Client: The target is an Activin_recp domain-containing protein from Ascaridoidea, possibly just one domain of it: LRITTILVCIFSVFGEALRCRYGGKVRHYGRVISIPGGNQTCLPTTHYCLKLEFDFLAHDGRYKGVLRLCDSEMSGFKEKFCLLDGCVTQYEHGGGKARVCCCSTDFCDPSGTLRYSAGIFPLLALLTFTLT

The starting nanobody, numbered sequentially like the target, is: QVQLQESGGGLVQPGGSLRLSCAASGSISLPIAMGWYRQAPGKQREQVATINFRGSADYADSVKGRFTISRDNAKNTVYLQMNSLKPEDTAVYYCNAIGLLPYLRFKESWGQGTQVTVSS

In silico complex, binder last:
């Protein structure tokens, strides 16, 4: 293995930020709010494109829509949505729901069921055992 | 809760310019989009320009090339530069924000509005 080959491989591993679609539409009080977007390069630490399909009944009315973005922490509440490719439905207190969809290739459009690796469960059980 | 305060409206002659500002305070760290809407007498409120958290913007066809929306993240402020103003731009201009609060909760906020009048 030549030094040049090693450097190219290392550079390829570190060199590409994920690119995602960004934007969406939110309905509130019967009006549609268009969130401008397009194609965007994510921060280097972002490994997923995220699609949220949501329908919440909040105190100030119903919010329903679709939002696409890079999966990254927003504000100070450190919300990350994605661990694996696929979709999962989350249910909120008060009867709302969101379908959280994740994918990890440029401009992907996630639609599948969240894939849960069989190996994750034994690893989590091992960590719980060793820490208790 | 986000509070929005507009400024910069007024009376201007056709062809003139105005710059609107919208300062956001409170829990503004989560706005995924901010923008400007306007409402002329007897008409429905319409979108003028919106800008997302990352700086991408959309404009109504009637203002493209004349209006520019921008943001200053350090000041939590969004601006609307309005050039080549026409009498049909006369309206109350409202700042709008849509934020994402913890636990996937959206919140829309409106300013009180600022009058823009374009007349000779």
């Amino acid at each position: 293995l030549r030094i040049t080959t090693i450097l190219v491989c290392i550079f390829s591993v570190f060199g590409e930020a994920l690119r995602c679609r960004y934007g969406g539409k939110v309905r509130h009080y019967g009006r549609v709010i268009s969130i401008p977007g397009g194609n965007q390069t994510c921060l280097p630490t972002t490994h997923y494109c995220l699609k949220l399909e949501f329908d919440f009944l909040a105190h100030d009315g119903r919010y329903k829509g679709v939002l696409r973005l890079c999966d990254s922490e927003m504000s100070g509440f450190k919300e990350k949505f994605c661990l694996l490719d696929g979709c999962v439905t989350q249910y909120e207190h008060g009867g709302g729901k969101a379908r959280v969809c994740c994918c990890s290739t440029d401009f992907c459009d996630p639609s599948g069921t969240l894939r849960y690796s069989a190996g994750i469960f034994p690893l989590l059980a091992l960590l719980t055992f060793t820490l208790t | 809760q986000v509070q929005l305060q507009e400024s910069g409206g007024g009376l201007v002659q056709p062809g003139g310019s105005l710059r609107l500002s919208c300062a956001a305070s409170g829990s503004i760290s989560l706005p995924i989009a901010m923008g400007w809407y306007r409402q002329a007498p007897g008409k429905q409120r319409e979108q003028v320009a919106t800008i997302n958290f990352r700086g991408s913007a959309d404009y109504a066809d009637s203002v493209k090339g004349r209006f520019t929306i921008s943001r200053d993240n350090a000041k939590n402020t969004v601006y609307l530069q309005m050039n080549s103003l026409k009498p049909e731009d006369t309206a109350v201009y409202y700042c709008n924000a849509i934020g994402l609060l913890p636990y996937l909760r959206f919140k829309e906020s409106w300013g009180q509005g600022t009058q823009v009048t374009v007349s000779s």

Consultant: All structures and binding outcomes here are predicted rather than measured.

Client: The first step swaps the binder's leucine 30 to valine, alanine 57 to isoleucine, phenylalanine 106 to threonine and glutamate 108 to tyrosine. What happens?

Consultant: It scores far below the starting design, which remains the template. No reliable pose emerges. In CDR3, Phe106 ordinarily nestles against target Phe54, Phe56, Tyr63 and Leu67, while Glu108 pairs with target Arg31. Small, polar threonine probably fills that hydrophobic patch poorly, though no swap is isolated.

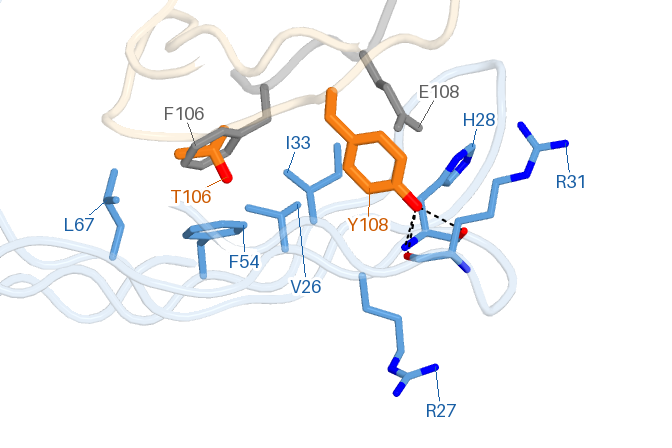
Phenylalanine 106 to threonine and glutamate 108 to tyrosine near target Arg31 and Phe54, with old side chains gray, new ones orange and target residues blue. In every panel, a dashed line is a polar contact in that particular model; some don't hold up in repeat predictions, and the text doesn't count them.

Client: What about aspartate 58 to alanine, leucine 101 to tyrosine, proline 102 to glycine and tyrosine 103 to leucine?

Consultant: That scores level with the template, which stays. Leu103 gains target Leu52, Phe81 and Val100, but binder Leu104 gives up the first two, so the loop seems merely to trade contacts.

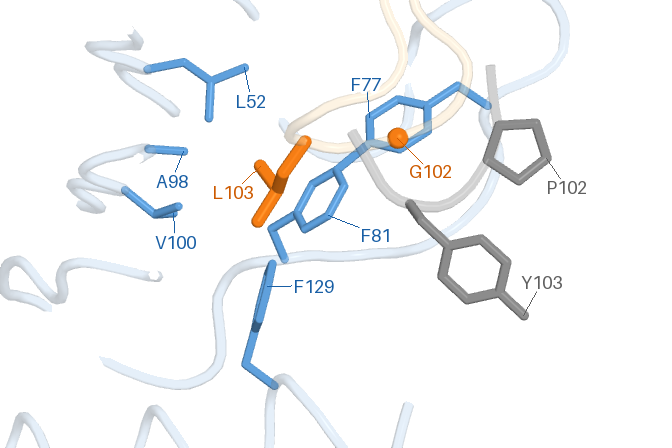
Tyrosine 103 to leucine and proline 102 to glycine near target Leu52 and Phe81.

Client: And leucine 30 to arginine, phenylalanine 53 to tyrosine, serine 56 to arginine and isoleucine 98 to leucine?

Consultant: These are predicted to boost binding and form the new template. Arg30 in CDR1 adds a backbone hydrogen bond to target Ser75. In CDR2, Tyr53's hydroxyl can bond to target Glu73, and Arg56 bonds to the backbone of target Gly37 and Asn39. Leu98 extends its hydrophobic contact from target Val26 and Ile33 to Ile35. Any of them could contribute.

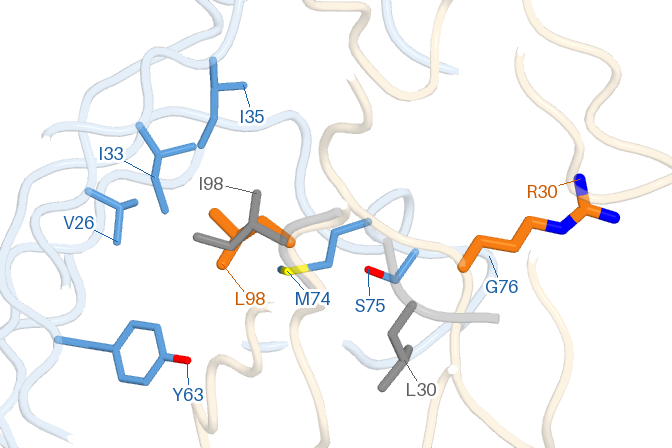
Isoleucine 98 to leucine and leucine 30 to arginine near target Ile33, Ile35 and Ser75.

Client: How do tyrosine 53 to isoleucine, alanine 57 to isoleucine and leucine 104 to valine fare?

Consultant: They score about even, so the template holds. Ile53 exchanges target Tyr22 and Glu73 for Met74. Val104 leaves target Phe81 but keeps Leu52 and reaches Phe56 and Ala98, suggesting that a smaller hydrophobic side chain serves too.

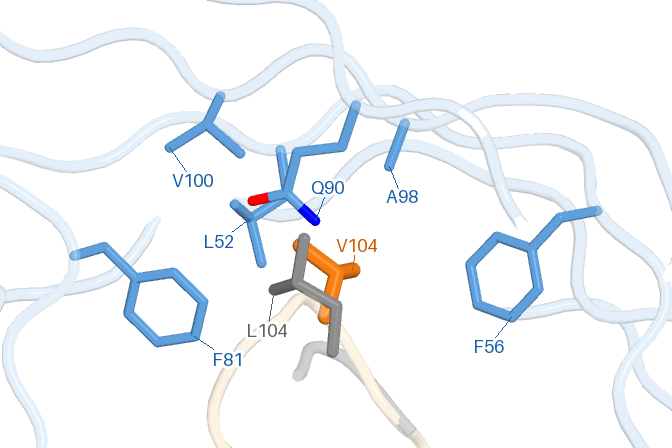
Leucine 104 to valine among target Leu52, Phe56, Phe81 and Ala98.

Client: Suppose we swap arginine 30 to asparagine, isoleucine 51 to tryptophan and leucine 104 to aspartate?

Consultant: The design is predicted to bind much worse and is dropped. Asp104 loses hold of target Leu52 and Phe81, and binder Lys107 loses its salt bridge to target Asp60. A charge facing a greasy surface is the likely problem, though bulky Trp51 could also disturb the binder.

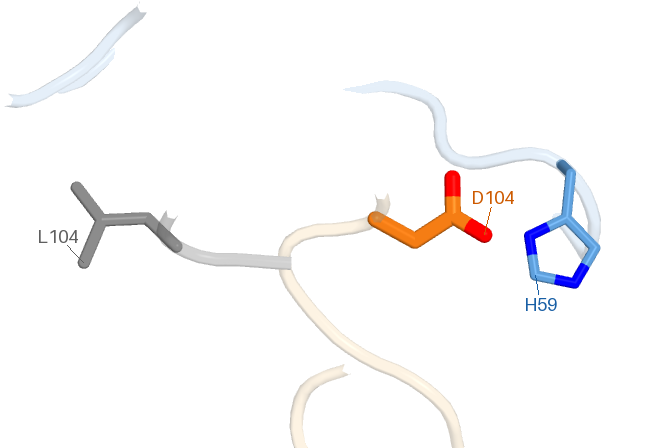
Leucine 104 to aspartate, shown with target His59.

Client: What of serine 29 to threonine, leucine 100 to glycine and leucine 104 to phenylalanine?

Consultant: Predicted binding hardly moves, and neither does the template. Gly100 gives up target Met74, while Phe104 keeps target Leu52 and Phe81 and adds Phe77 and Val100. The loss and gain may cancel.

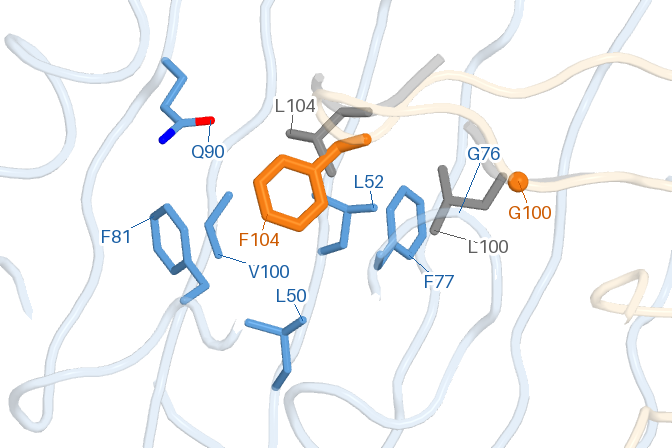
Leucine 104 to phenylalanine and leucine 100 to glycine near target Leu52, Phe77 and Phe81.

Client: And tyrosine 53 to phenylalanine, arginine 56 to serine, alanine 57 to threonine and leucine 104 to isoleucine?

Consultant: This scores alongside the template without replacing it. Phe53 cannot hydrogen-bond to target Glu73, so that bond looks dispensable. Ser56 still bonds to target Gly37, and Ile104 preserves the hydrophobic contacts.

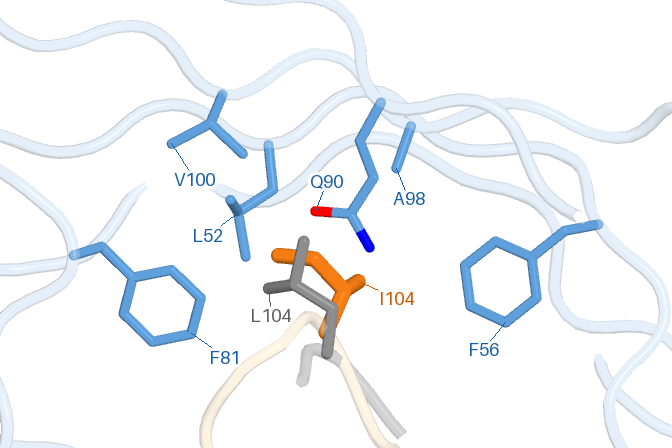
Leucine 104 to isoleucine among target Leu52, Phe56, Phe81 and Ala98.

Client: What comes of leucine 100 to glutamine, arginine 105 to asparagine and glutamate 108 to arginine?

Consultant: They are predicted to diminish binding sharply, and are discarded. There is no dependable pose, but Glu108 normally bonds to target His28 and Arg31, so arginine there would plausibly meet repulsion.

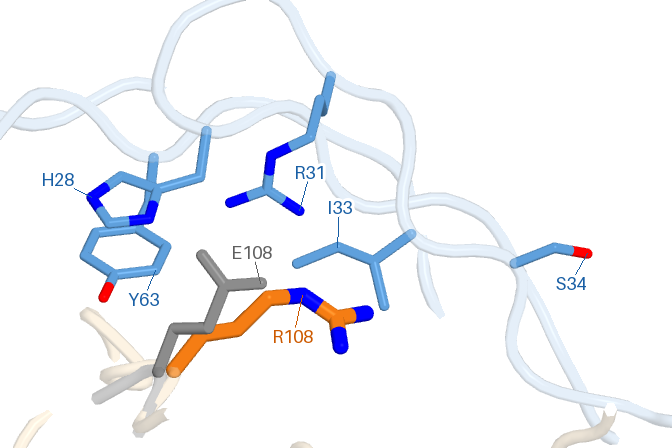
Glutamate 108 to arginine, overlaid on the earlier pose near target His28 and Arg31.

Client: How about asparagine 52 to valine, tyrosine 53 to valine and glutamate 108 to leucine?

Consultant: That scores far below the template, which stands. Val52 cannot make asparagine's hydrogen bond to the backbone of target Pro36, and Val53 only grazes target Tyr22 and Glu73. Leu108 forfeits the salt bridge to target Arg31. Any of these losses could matter.

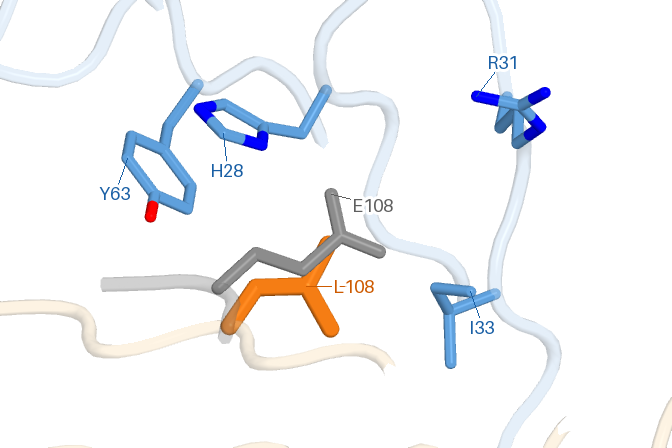
Glutamate 108 to leucine beside target His28, Arg31, Ile33 and Tyr63.

Client: And arginine 30 to histidine, alanine 57 to tyrosine, tyrosine 103 to lysine and glutamate 108 to leucine?

Consultant: Predicted binding is essentially unchanged, so we keep the template. Leu108 rests against target His28, Ile33 and Tyr63, retaining the backbone bond to Tyr63. The salt bridges from binder positions 107 and 108 both vanish, so neither seems essential. That points to the CDR2 swaps as the previous step's likelier problem.

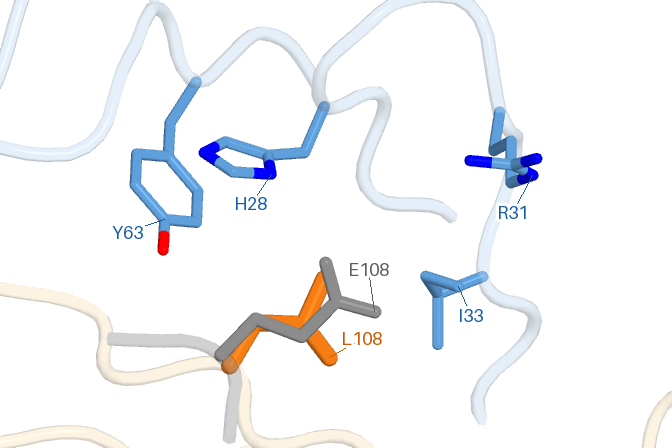
Glutamate 108 to leucine near target His28, Ile33 and Tyr63.

Client: What follows from isoleucine 51 to phenylalanine, asparagine 52 to leucine, tyrosine 53 to lysine and lysine 107 to methionine?

Consultant: The variant scores far below the template and is set aside. With no trustworthy pose, the cause is uncertain, but leucine, like valine, would remove the hydrogen bond from binder position 52 to target Pro36.

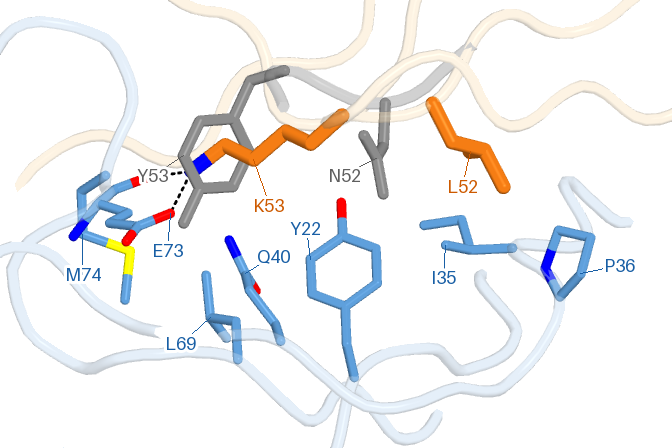
Asparagine 52 to leucine and tyrosine 53 to lysine near target Tyr22, Pro36 and Glu73.

Client: What about asparagine 52 to serine, arginine 54 to isoleucine and leucine 101 to glycine?

Consultant: This is predicted to bind better and becomes the template. Ser52 keeps the bond to target Pro36 and also nestles against it. Ile54 trades polar bonds with target Thr41 and Glu73 for packing against Tyr22 and Gly37, still touching Gln40. Position 101 has no lasting contact either way, while framework Tyr37 gains a hydrogen bond to target Arg31. A snugger CDR2 may explain the gain.

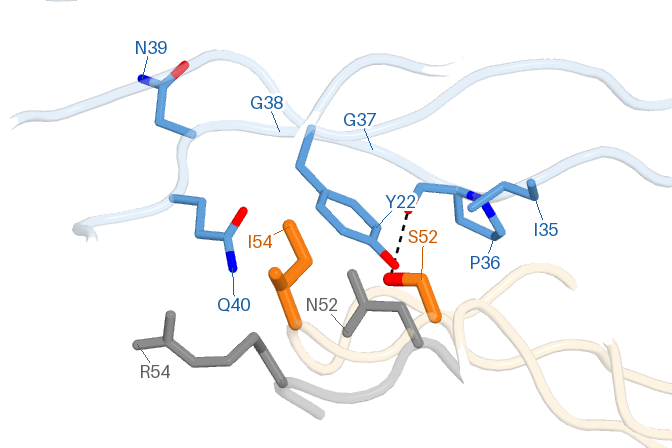
Arginine 54 to isoleucine and asparagine 52 to serine near target Tyr22, Pro36 and Gln40.

Client: And serine 52 to glutamate, tyrosine 53 to lysine and leucine 98 to isoleucine?

Consultant: Predicted binding drops steeply, so the template stays. No credible pose appears. The starting design accommodates Ile98, which casts suspicion on the other two: glutamate may be too long for the space by target Pro36, and cannot donate serine's hydrogen bond.

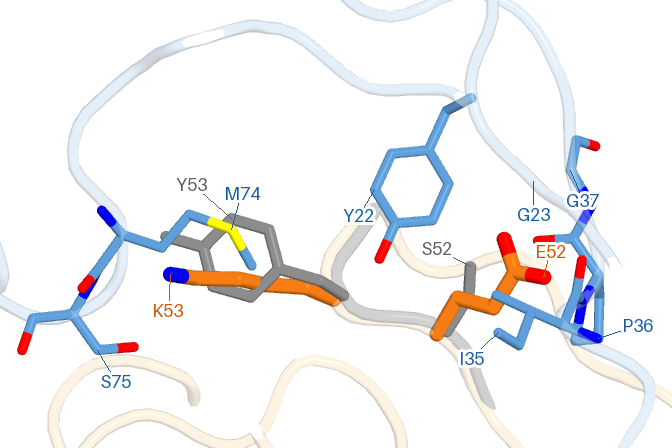
Serine 52 to glutamate and tyrosine 53 to lysine, overlaid on the earlier pose near target Tyr22 and Pro36.

Client: How do isoleucine 28 to valine, isoleucine 32 to leucine, tyrosine 53 to glutamate and arginine 56 to serine compare?

Consultant: They score on a par with the template, which we retain. Leu32 reproduces isoleucine's contacts with target Tyr22, Ile35 and Leu67. Glu53 adds a hydrogen bond to target Tyr22 without evident net benefit.

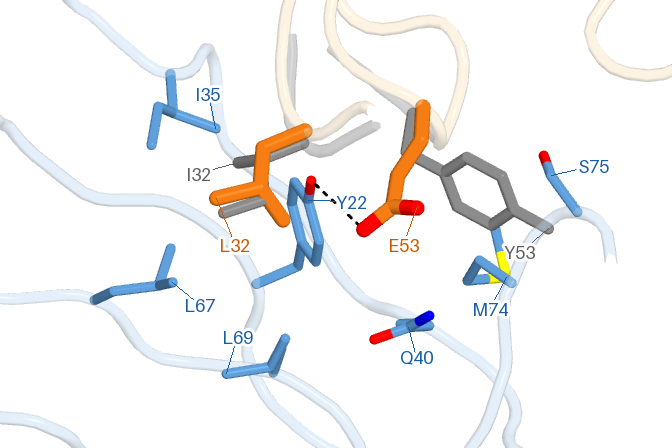
Isoleucine 32 to leucine and tyrosine 53 to glutamate near target Tyr22, Ile35 and Met74.

Client: What happens with isoleucine 28 to leucine, serine 29 to glycine, leucine 98 to asparagine and leucine 100 to alanine?

Consultant: They are predicted to diminish binding and are not kept. Leu98 lies against target Val26 and Ile33, whereas polar Asn98 only brushes Ile33 and Ile35. The binder repositions, perhaps because that hydrophobic support is gone.

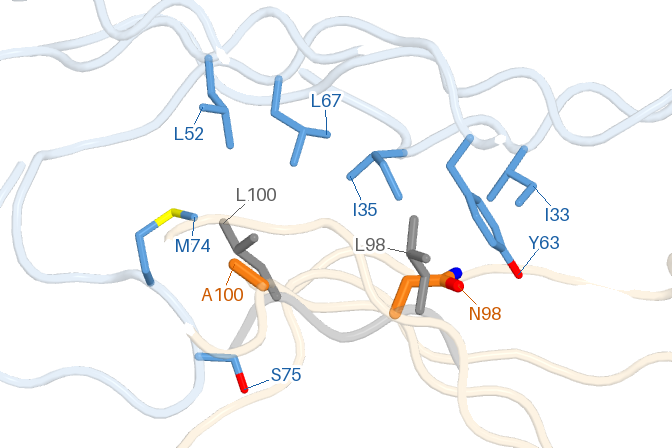
Leucine 98 to asparagine and leucine 100 to alanine near target Ile33, Ile35 and Met74.

Client: And isoleucine 54 to tyrosine, phenylalanine 106 to aspartate and glutamate 108 to asparagine?

Consultant: That scores below the template and is rejected. Tyr54 gains a hydrogen bond to target Glu73, but Asp106 abandons the aromatic patch, Asn108 loses the salt bridge and the pose moves. Losing Phe106's ring is probably the main cost.

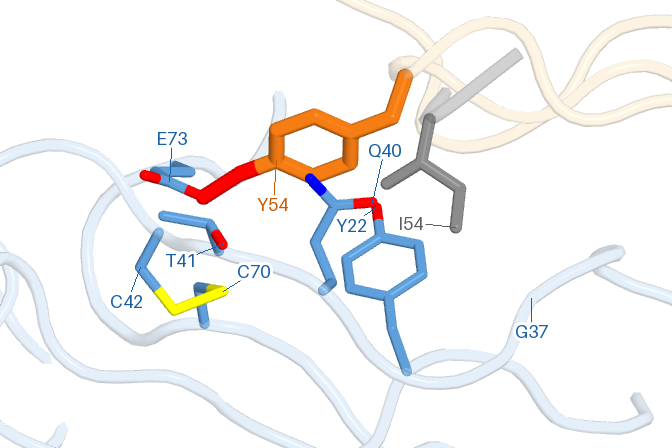
Isoleucine 54 to tyrosine near target Tyr22, Gln40 and Glu73.

Client: What about isoleucine 28 to valine, tyrosine 53 to serine and arginine 56 to tyrosine?

Consultant: The prediction is about the same, leaving the template in place. Ser53 exchanges target Met74 for a hydrogen bond to Tyr22, and Tyr56 covers target Pro36 and Gly37 as arginine does. Both positions appear permissive.

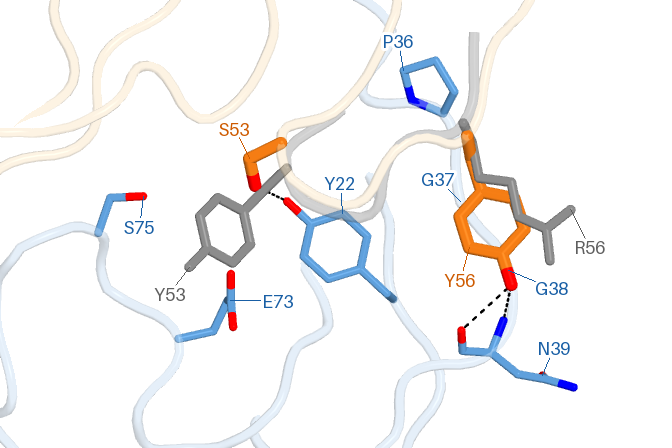
Arginine 56 to tyrosine and tyrosine 53 to serine near target Tyr22, Pro36 and Gly37.

Client: Which design comes out best overall?

Consultant: The one combining the swaps from steps three and twelve. It scores above the start, with a moderately confident predicted interface: QVQLQESGGGLVQPGGSLRLSCAASGSISRPIAMGWYRQAPGKQREQVATISYIGRADYADSVKGRFTISRDNAKNTVYLQMNSLKPEDTAVYYCNALGLGPYLRFKESWGQGTQVTVSS

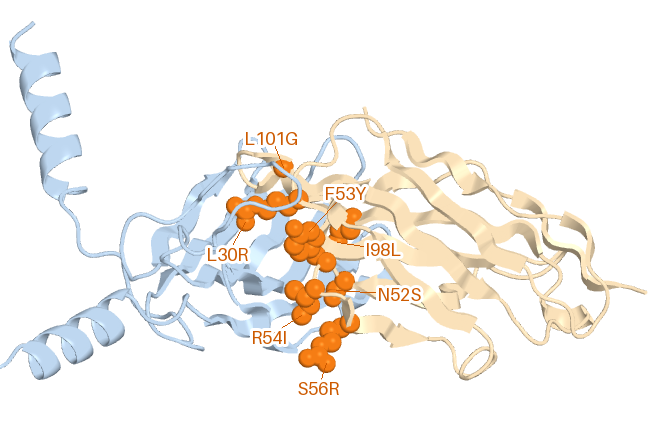
The final complex, with the target pale blue, the binder pale orange and side chains differing from the start as orange spheres.

Client: So what does this target want from a binder?

Consultant: The predictions favor hydrophobic side chains against its strands: Phe106 on target Phe54, Phe56, Tyr63 and Leu67, Leu98 on target Val26 and Ile33, isoleucine or leucine at 32 by target Ile35, and leucine, isoleucine, valine or phenylalanine at 104 by target Leu52. At target Pro36 they favor a compact hydrogen-bond donor at binder position 52, with Ile54 packing nearby. Glu108 complements target Arg31, though leucine can be tolerated. Binder positions 53, 56 and 57 allow variety.

They disfavor polar or charged replacements at 98, 104 and 106, hydrophobic or acidic ones at 52, and arginine or tyrosine at 108. Lys53 also appears only in much poorer designs. Since the swaps always come in groups, each preference remains an inference.